Engineer: The target is Vsr, a DNA mismatch endonuclease from Hyphomicrobiales. Its site spans several helices and neighboring loops, and the binder is a 67-residue minibinder.

Target sequence: MVNIVGMTQNVDVHSRIMRAIRKTNTKPEIAVRRLLHASGFRFRLYRKDLPGTPDIVLPRHRSVVFVHGCFWHQHTGCRHAKLPRTRTEYWLPKLARNVERDTQSSDALTRLGWRVHVVWECELNDKQTLSDRLGKFLVGCDEVC

Starting binder: QNSPGAILSPSARREIIAILRELREREAGDPRKAQLVEDLIDEVQYKPLKNMQVIEKVDDLLERLAQ

Predicted complex (target, then binder):
Amino acid sequence: MVNIVGMTQNVDVHSRIMRAIRKTNTKPEIAVRRLLHASGFRFRLYRKDLPGTPDIVLPRHRSVVFVHGCFWHQHTGCRHAKLPRTRTEYWLPKLARNVERDTQSSDALTRLGWRVHVVWECELNDKQTLSDRLGKFLVGCDEVC
Amino acid sequence: QNSPGAILSPSARREIIAILRELREREAGDPRKAQLVEDLIDEVQYKPLKNMQVIEKVDDLLERLAQ
């Protein structure tokens, strides 16, 4: 039988390492929140009861926003999301699982009546364009919803 | 942004070294495994490793420790 204590400790170490690497990129989430706040939108951070635990929840607009790293979530057509050319047996399943999880979360949120928007980290290079896209997404809901 | 190709940040490096030091203490009863952990601590501390390299090296280490 597998040593459950040893396996749990190793999974914990792996998760902590991944979190440490990804934690250094929390600036994109903060930047998106600041854009929304500056544009006058009200939002809440993280709702554990929602599929995928969206980074930003805007209940007034029945909308959620995910802030995705381009490589980790495989942004289609983005130079930052090119698949690794080495260790492919290691990386391809990891990245595919992330994409699958993203799709499952988006589908579940849509079935619950939420509108889902993804901000890719590369979009932060042009904050005016990003702000316009977010506004169009959210304002459209106000007129229809 | 180039996250997988980016050099490990100073803050991530410090946090990862702390995690690896905890792991080294867990393996203190097996000098060979403790040395494997120490070797990775030294690499993370002194080499400009990319984020991808760190993730790969940590997983390789954990596999060796599970043997």
């Amino acid at each position: 039988m597998v040593n459950i204590v040893g396996m749990t400790q190793n999974v914990d170490v792996h998760s902590r390492i991944m979190r440490a690497i990804r934690k250094t990129n929390t600036k994109p989430e903060i930047a998106v929140r600041r854009l929304l706040h500056a544009s006058g939108f009200r939002f809440r951070l993280y709702r554990k009861d929602l599929p995928g635990t969206p980074d930003i929840v805007l209940p007034r607009h029945r909308s959620v926003v995910f802030v995705h790293g381009c490589f980790w979530h495989q942004h289609t057509g983005c130079r930052h999301a090119k698949l690794p050319r080495t260790r492919t047996e290691y990386w391809l399943p990891k990245l595919a699982r992330n994409v699958e999880r993203d799709t499952q979360s988006s589908d579940a949120l849509t079935r619950l009546g939420w509108r889902v928007h993804v901000v890719w980290e590369c979009e932060l290079n042009d904050k005016q364009t990003l702000s316009d896209r977010l506004g169009k997404f959210l304002v459209g809901c106000d007129e229809v919803c | 942004q180039n996250s997988p190709g980016a050099i490990l940040s100073p803050s991530a490096r410090r946090e990862i070294i702390a995690i690896l030091r905890e792991l080294r203490e867990r393996e203190a009863g097996d000098p060979r495994k403790a040395q494997l952990v120490e070797d990775l601590i030294d690499e993370v501390q002194y080499k400009p490793l990319k984020n991808m390299q760190v993730i790969e090296k940590v997983d390789d280490l954990l596999e060796r420790l599970a043997q």

Analyst: Every structure and outcome here is a computer prediction, with no laboratory measurement behind it. Mutations are always in the binder, and the residues they contact are the target's.

Engineer: What about Q1M, L8I and E56K?

Analyst: In the binder's opening loop, Gln1 touches Cys70 and Glu121, and Leu8 grazes Ile21. Glu56, in helix 3, lies against Arg87, Tyr90 and Trp91, hydrogen-bonding to the last. The variant ranks worse, with no reliable pose. Lysine may repel Arg87, but its effect isn't isolated.

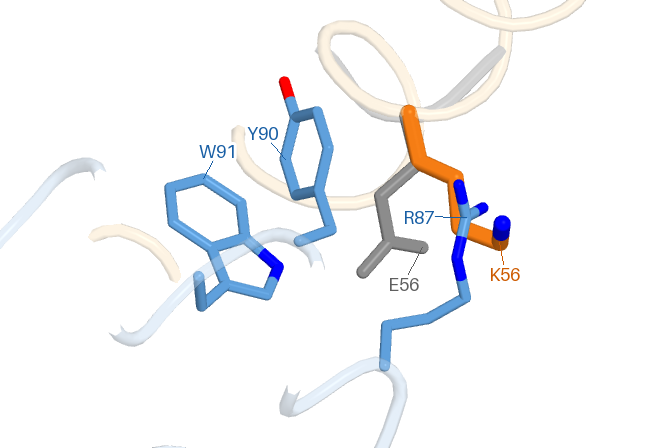
E56K beside Arg87, Tyr90 and Trp91, with the old side chain gray, the new one orange and target residues blue. Throughout, dashed lines are the polar contacts of just the one model drawn; some don't hold up in repeat predictions, and the text doesn't count them.

Engineer: And N2Q, R26K and E56D?

Analyst: Besides Glu56, this replaces Asn2, which brushes His80, and helix 1's Arg26, which touches Gln9 and hydrogen-bonds to Asn10. Predicted affinity falls, and the placement is too uncertain to show why.

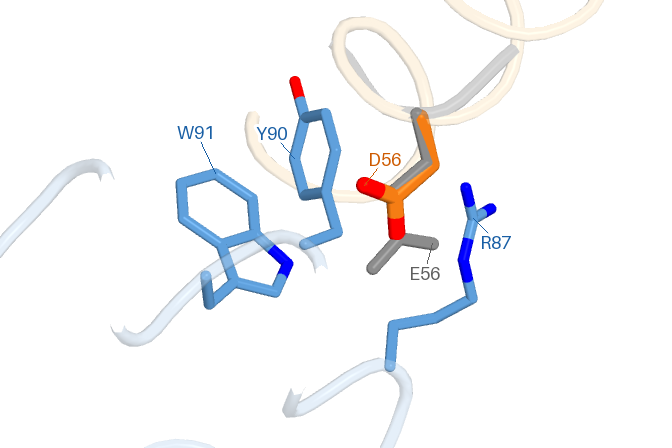
E56D beside target Arg87, Tyr90 and Trp91.

Engineer: What does A6D do?

Analyst: Ala6, in the loop, has no stable partner. The ranking is essentially unchanged, and aspartate finds no partner either.

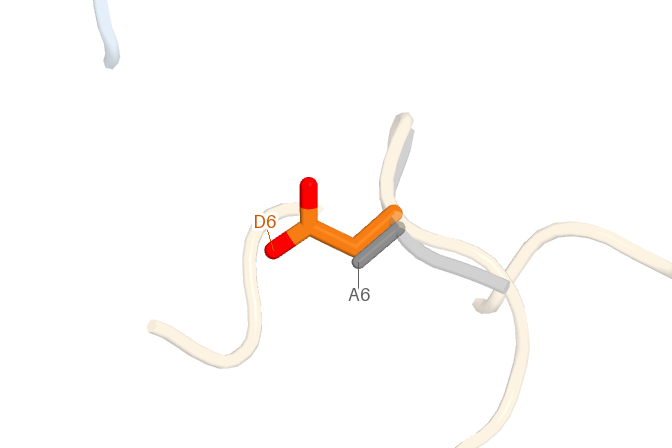
A6D, with no target residue close enough to draw.

Engineer: And E56M, at the position facing Arg87, Tyr90 and Trp91?

Analyst: Predicted binding holds level. Methionine touches all three without the hydrogen bond, suggesting that a long side chain's packing can suffice here.

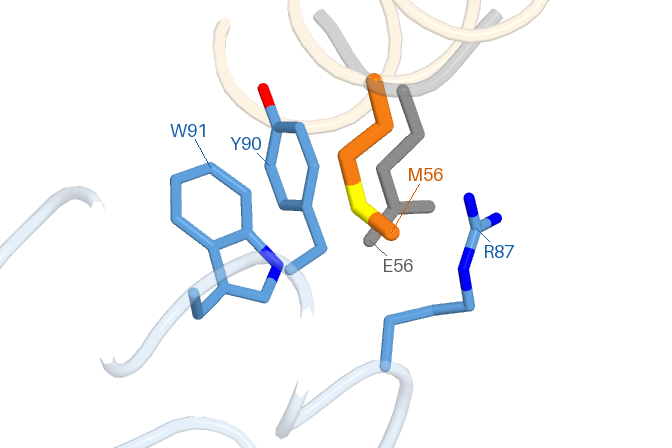
E56M beside target Arg87, Tyr90 and Trp91.

Engineer: How about S9T, L23I and R26S?

Analyst: Ser9 touches Thr24, Leu23 meets Val13, and Arg26 reaches Gln9 and Asn10. The variant ranks about the same, so the starting design remains the incumbent. Ile23 keeps Val13, while the other two positions lose contacts that seem dispensable here.

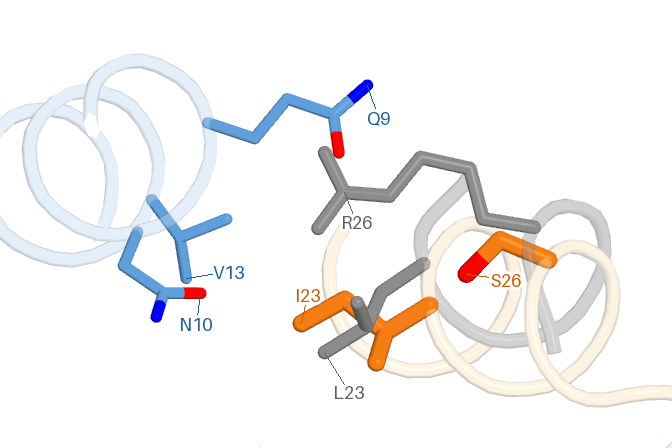
R26S and L23I with target Gln9, Asn10 and Val13.

Engineer: What about N2E, P4F and D59L?

Analyst: Asn2 grazes His80, Pro4 rests on Phe71, and helix 3's Asp59 hydrogen-bonds to His14 and Tyr90. Predicted affinity rises, making this the incumbent. Glu2 has no lasting contact, but Phe4 nestles among Met18, Ile21, Phe71 and Trp72, and Leu59 lies against His14, Arg87 and Tyr90. Binder Glu63 gains a salt bridge to Arg87. Burying more nonpolar surface probably helps, though no single mutation can take the credit.

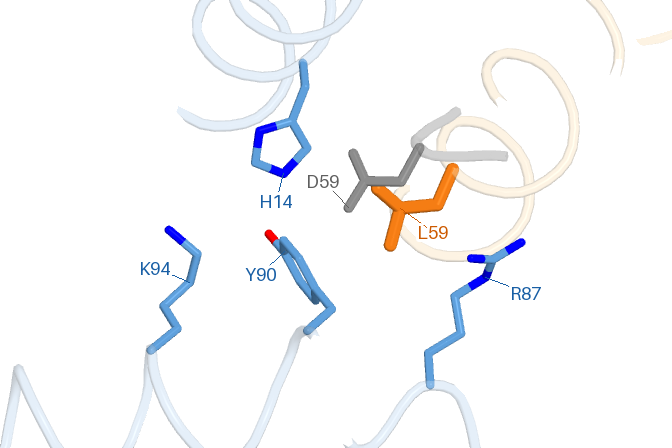
D59L among target His14, Arg87, Tyr90 and Lys94.

Engineer: And E63D, shortening that helix 3 partner of Arg87?

Analyst: The ranking hardly moves, so Glu63 stays. Aspartate preserves the salt bridge.

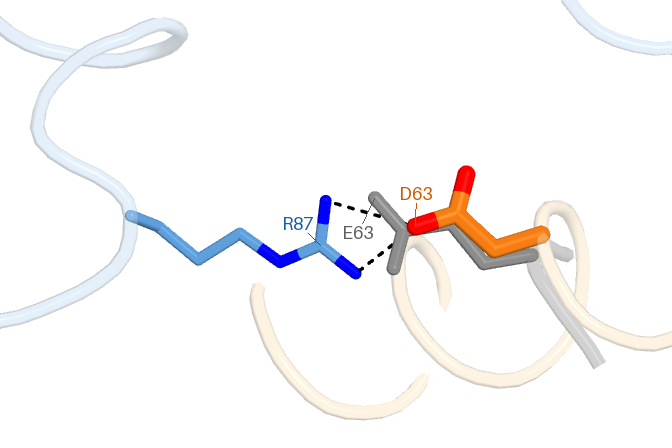
E63D beside target Arg87.

Engineer: What happens with E15D, I19E and I55M?

Analyst: In helix 1, Glu15 touches Ala20 and pairs with Lys23, while Ile19 covers Arg16 and Ile17. Helix 3's Ile55 meets Met18, Ile21, Tyr90 and Trp91. The result is a large predicted loss, without a dependable pose. Charge against Ile17 could be costly, as could reshaping position 55.

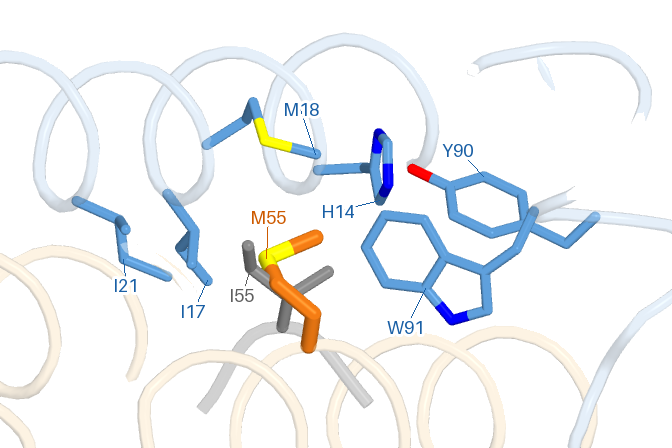
I55M among target Met18, Ile21, Tyr90 and Trp91.

Engineer: What about A6D on this incumbent, where Ala6 still lacks a partner?

Analyst: Predicted affinity rises sharply, and the variant becomes the incumbent. The pose shifts: Asp6 touches Gly69 and hydrogen-bonds to the backbone of Cys70 and Phe71, while its own backbone bonds to Glu121. These bonds apparently outweigh Glu121's nearby negative charge. The same mutation was neutral before, so the three adopted since probably let the loop settle here.

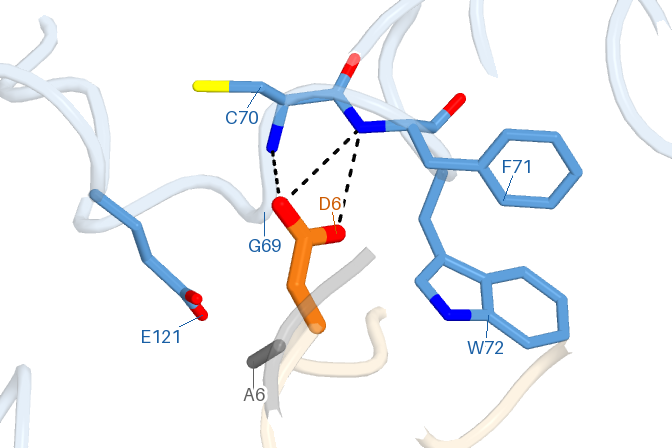
A6D with target Gly69, Cys70, Phe71 and Glu121.

Engineer: And F4L, R26Y and E56N?

Analyst: Phe4 now contacts Met18, Ile21, Arg22 and Trp72. Arg26 hydrogen-bonds to Gln9 and Asn10, and Glu56 pairs with Arg87 and bonds to Trp91. This is a far poorer predicted binder. In a shifted pose, Leu4 meets Phe71, Trp72 and Trp91, Tyr26 only skims Gln9, and Asn56 bonds to Thr86 and Trp91. Losing the phenyl ring and the salt bridge may both matter.

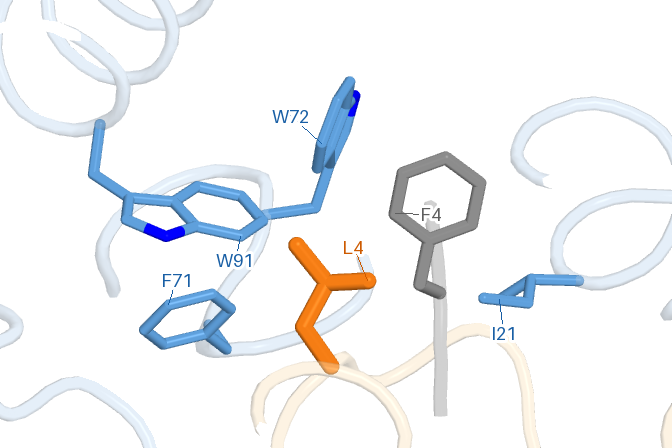
F4L with target Ile21, Phe71, Trp72 and Trp91.

Engineer: What about E56P alone, replacing that partner of Arg87 and Trp91?

Analyst: It is predicted to diminish binding greatly, and no trustworthy pose emerges. Proline lacks a backbone amide hydrogen and probably distorts helix 3.

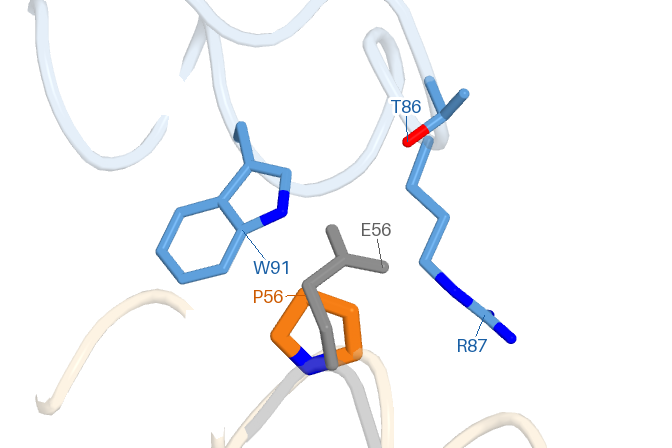
E56P beside target Thr86, Arg87 and Trp91.

Engineer: And F4S, at the ring contacting Met18, Ile21, Arg22 and Trp72?

Analyst: Predicted affinity falls steeply. Serine holds no contact, the pose shifts, and binder Gly5 and Asp6 lose hydrogen bonds to Trp72 and Cys70. The ring appears to anchor the surrounding loop.

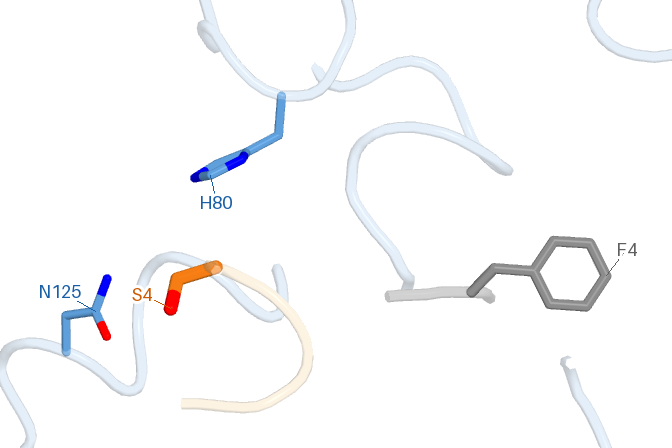
F4S with target His80 and Asn125.

Engineer: How do I19E, V58I and L62V fare?

Analyst: Ile19 covers Arg16 and Ile17, while helix 3's Val58 and Leu62 touch Ile17 and Val13, respectively. The variant ranks far worse and cannot be placed reliably. Both variants containing I19E suffer, hinting that this patch disfavors charge, though neither isolates it.

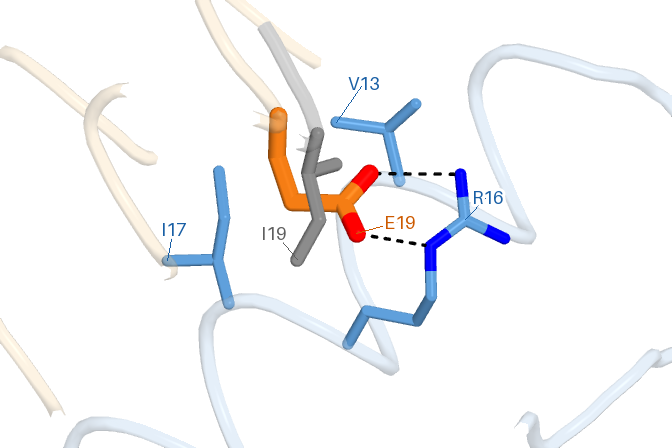
I19E beside target Val13, Arg16 and Ile17.

Engineer: What about E2D, E15Q and E56D?

Analyst: Glu2 grazes Arg22, while Glu15 and Glu56 form salt bridges with Lys23 and Arg87. The predicted loss is large. Gln15 keeps Ala20 and Asp56 bonds to Thr86 and Trp91, but both bridges vanish. In the shifted pose, Asp2 bonds to the backbone of Cys70 and Phe71, possibly competing with binder Asp6.

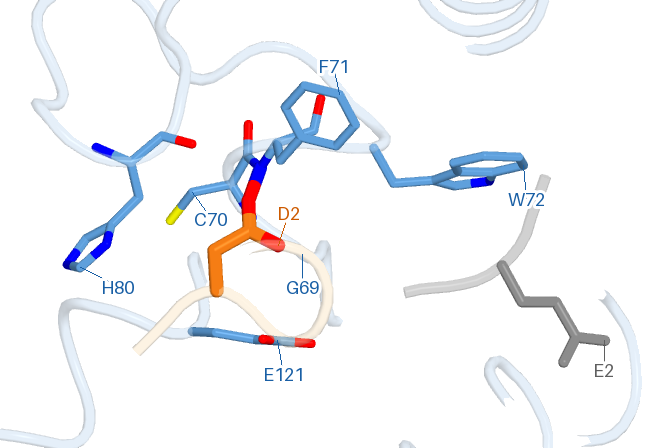
E2D with target Gly69, Cys70, Phe71 and Glu121.

Engineer: And G5A, E15S and I55V?

Analyst: Gly5's backbone bonds to Trp72, Glu15 pairs with Lys23, and Ile55 sits among Met18, Ile21, Trp72, Tyr90 and Trp91. The trio is predicted to boost binding and is carried forward. Ala5 keeps its bond and adds Thr26 and Pro28, Ser15 hydrogen-bonds to Lys23, and Val55 retains every partner except Ile21. Binder Phe4 and Ile7 gain backbone bonds to Gly69 and Glu121, so a better-seated loop may be the reason.

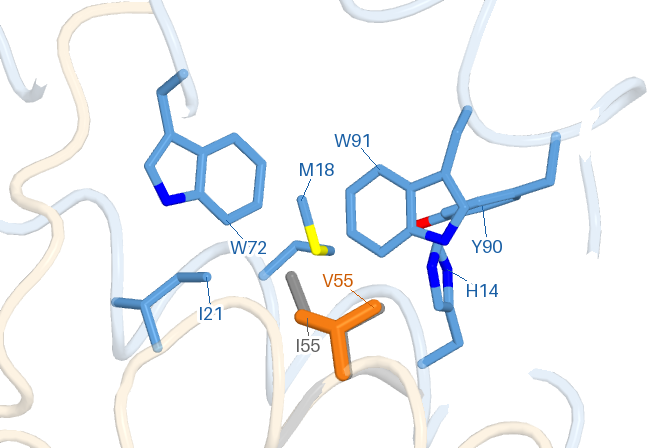
I55V among target Met18, Ile21, Trp72, Tyr90 and Trp91.

Engineer: What do A12H, E56I and E63F do?

Analyst: Helix 1's Ala12 brushes Ala20 and Ile21, and both glutamates pair with Arg87. Predicted affinity falls sharply. The binder shifts, with His12 on Lys23, Phe63 on Arg87 and Tyr90, and Ile56 disengaged. Removing two salt bridges is one plausible cause.

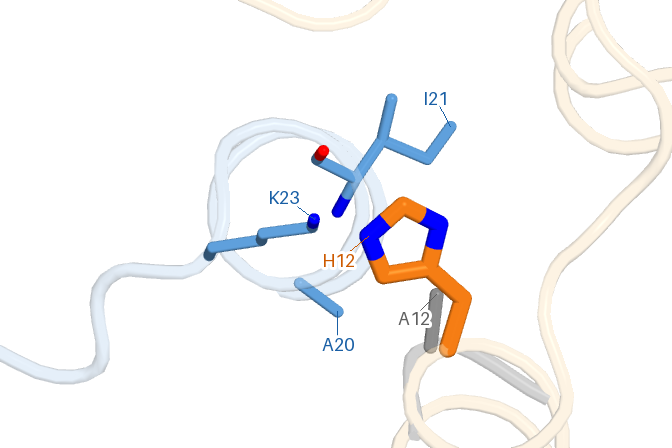
A12H beside target Ala20, Ile21 and Lys23.

Engineer: And I7Y?

Analyst: Ile7, in the loop, rests against Glu121 and bonds to it through the backbone. The variant is a much poorer predicted binder. Tyrosine finds no stable partner, the pose changes, and binder Phe4 and Ala5 lose contacts. Perhaps the ring is too bulky for the seated loop.

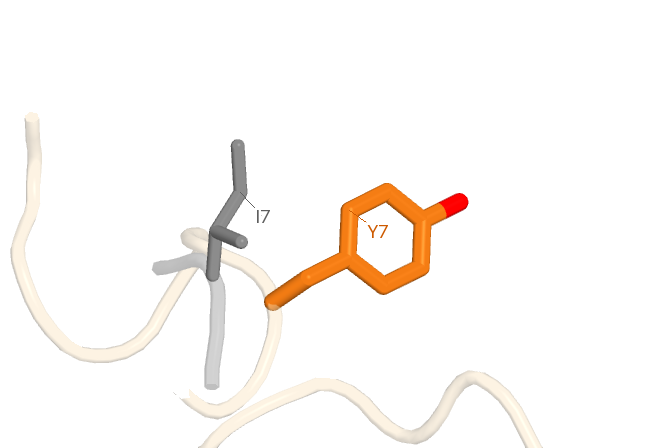
I7Y, with no target residue close enough to draw.

Engineer: How about K50E, L59I and L62I?

Analyst: Lys50, in a loop, hydrogen-bonds to His80. Leu59 meets His14, Arg87 and Tyr90, and Leu62 meets Val13. A large predicted loss follows, with no convincing pose. The charge reversal could be responsible, or the beta-branched isoleucines, which suit helices less well than leucine.

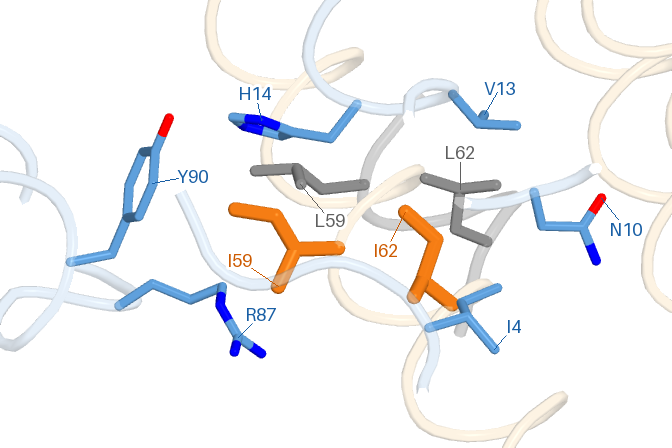
L59I and L62I with target Val13, His14, Arg87 and Tyr90.

Engineer: And E63D on this incumbent, where Glu63 still pairs with Arg87?

Analyst: This time it ranks far worse. The bridge survives, but the pose shifts and binder Phe4 loses Arg22, Gly69 and Trp72. The local contacts don't explain why a once-neutral mutation now costs so much.

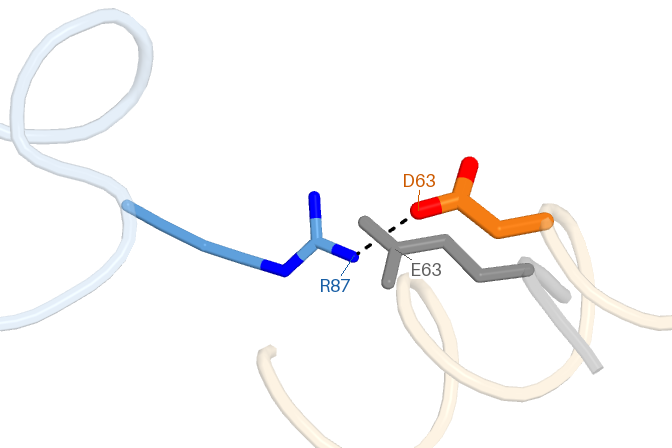
E63D beside target Arg87.

Engineer: Which design is best overall?

Analyst: The one carrying N2E, P4F, G5A, A6D, E15S, I55V and D59L, a far better predicted binder than the start, with a confidently modelled interface: QESFADILSPSARRSIIAILRELREREAGDPRKAQLVEDLIDEVQYKPLKNMQVVEKVLDLLERLAQ

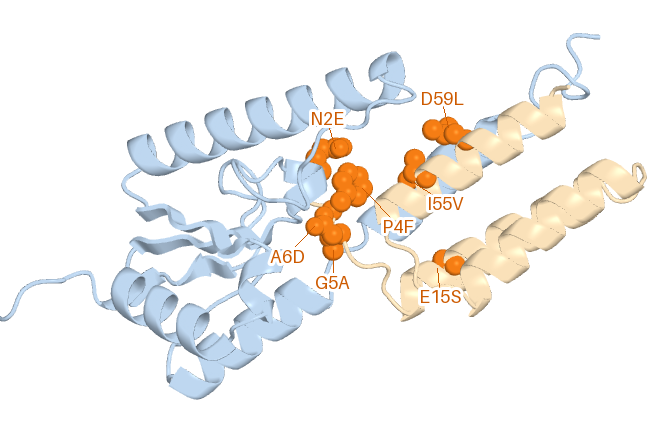
The final complex, target pale blue and binder pale orange, with side chains that differ from the start as orange spheres.

Engineer: So what does this target want from a binder?

Analyst: The predictions favor a closely seated loop: an aromatic Phe4 against target Met18, Ile21 and Trp72, a small Ala5, Asp6 bonding to the backbone of target Cys70 and Phe71, and Ile7 beside target Glu121. On the helices, they favor nonpolar side chains at binder positions 19, 55, 58, 59 and 62, covering target Val13, Ile17, Tyr90 and Trp91. Binder Glu56, Asp60 and Glu63 surround target Arg87, although methionine at 56 is tolerated in the starting design.

They disfavor serine at 4, tyrosine at 7, proline at 56 and, with the loop seated, aspartate at 63. Negative charge at 19 is suspect, though only from combined mutations. A mutation that looks neutral deserves another look once the rest of the interface changes.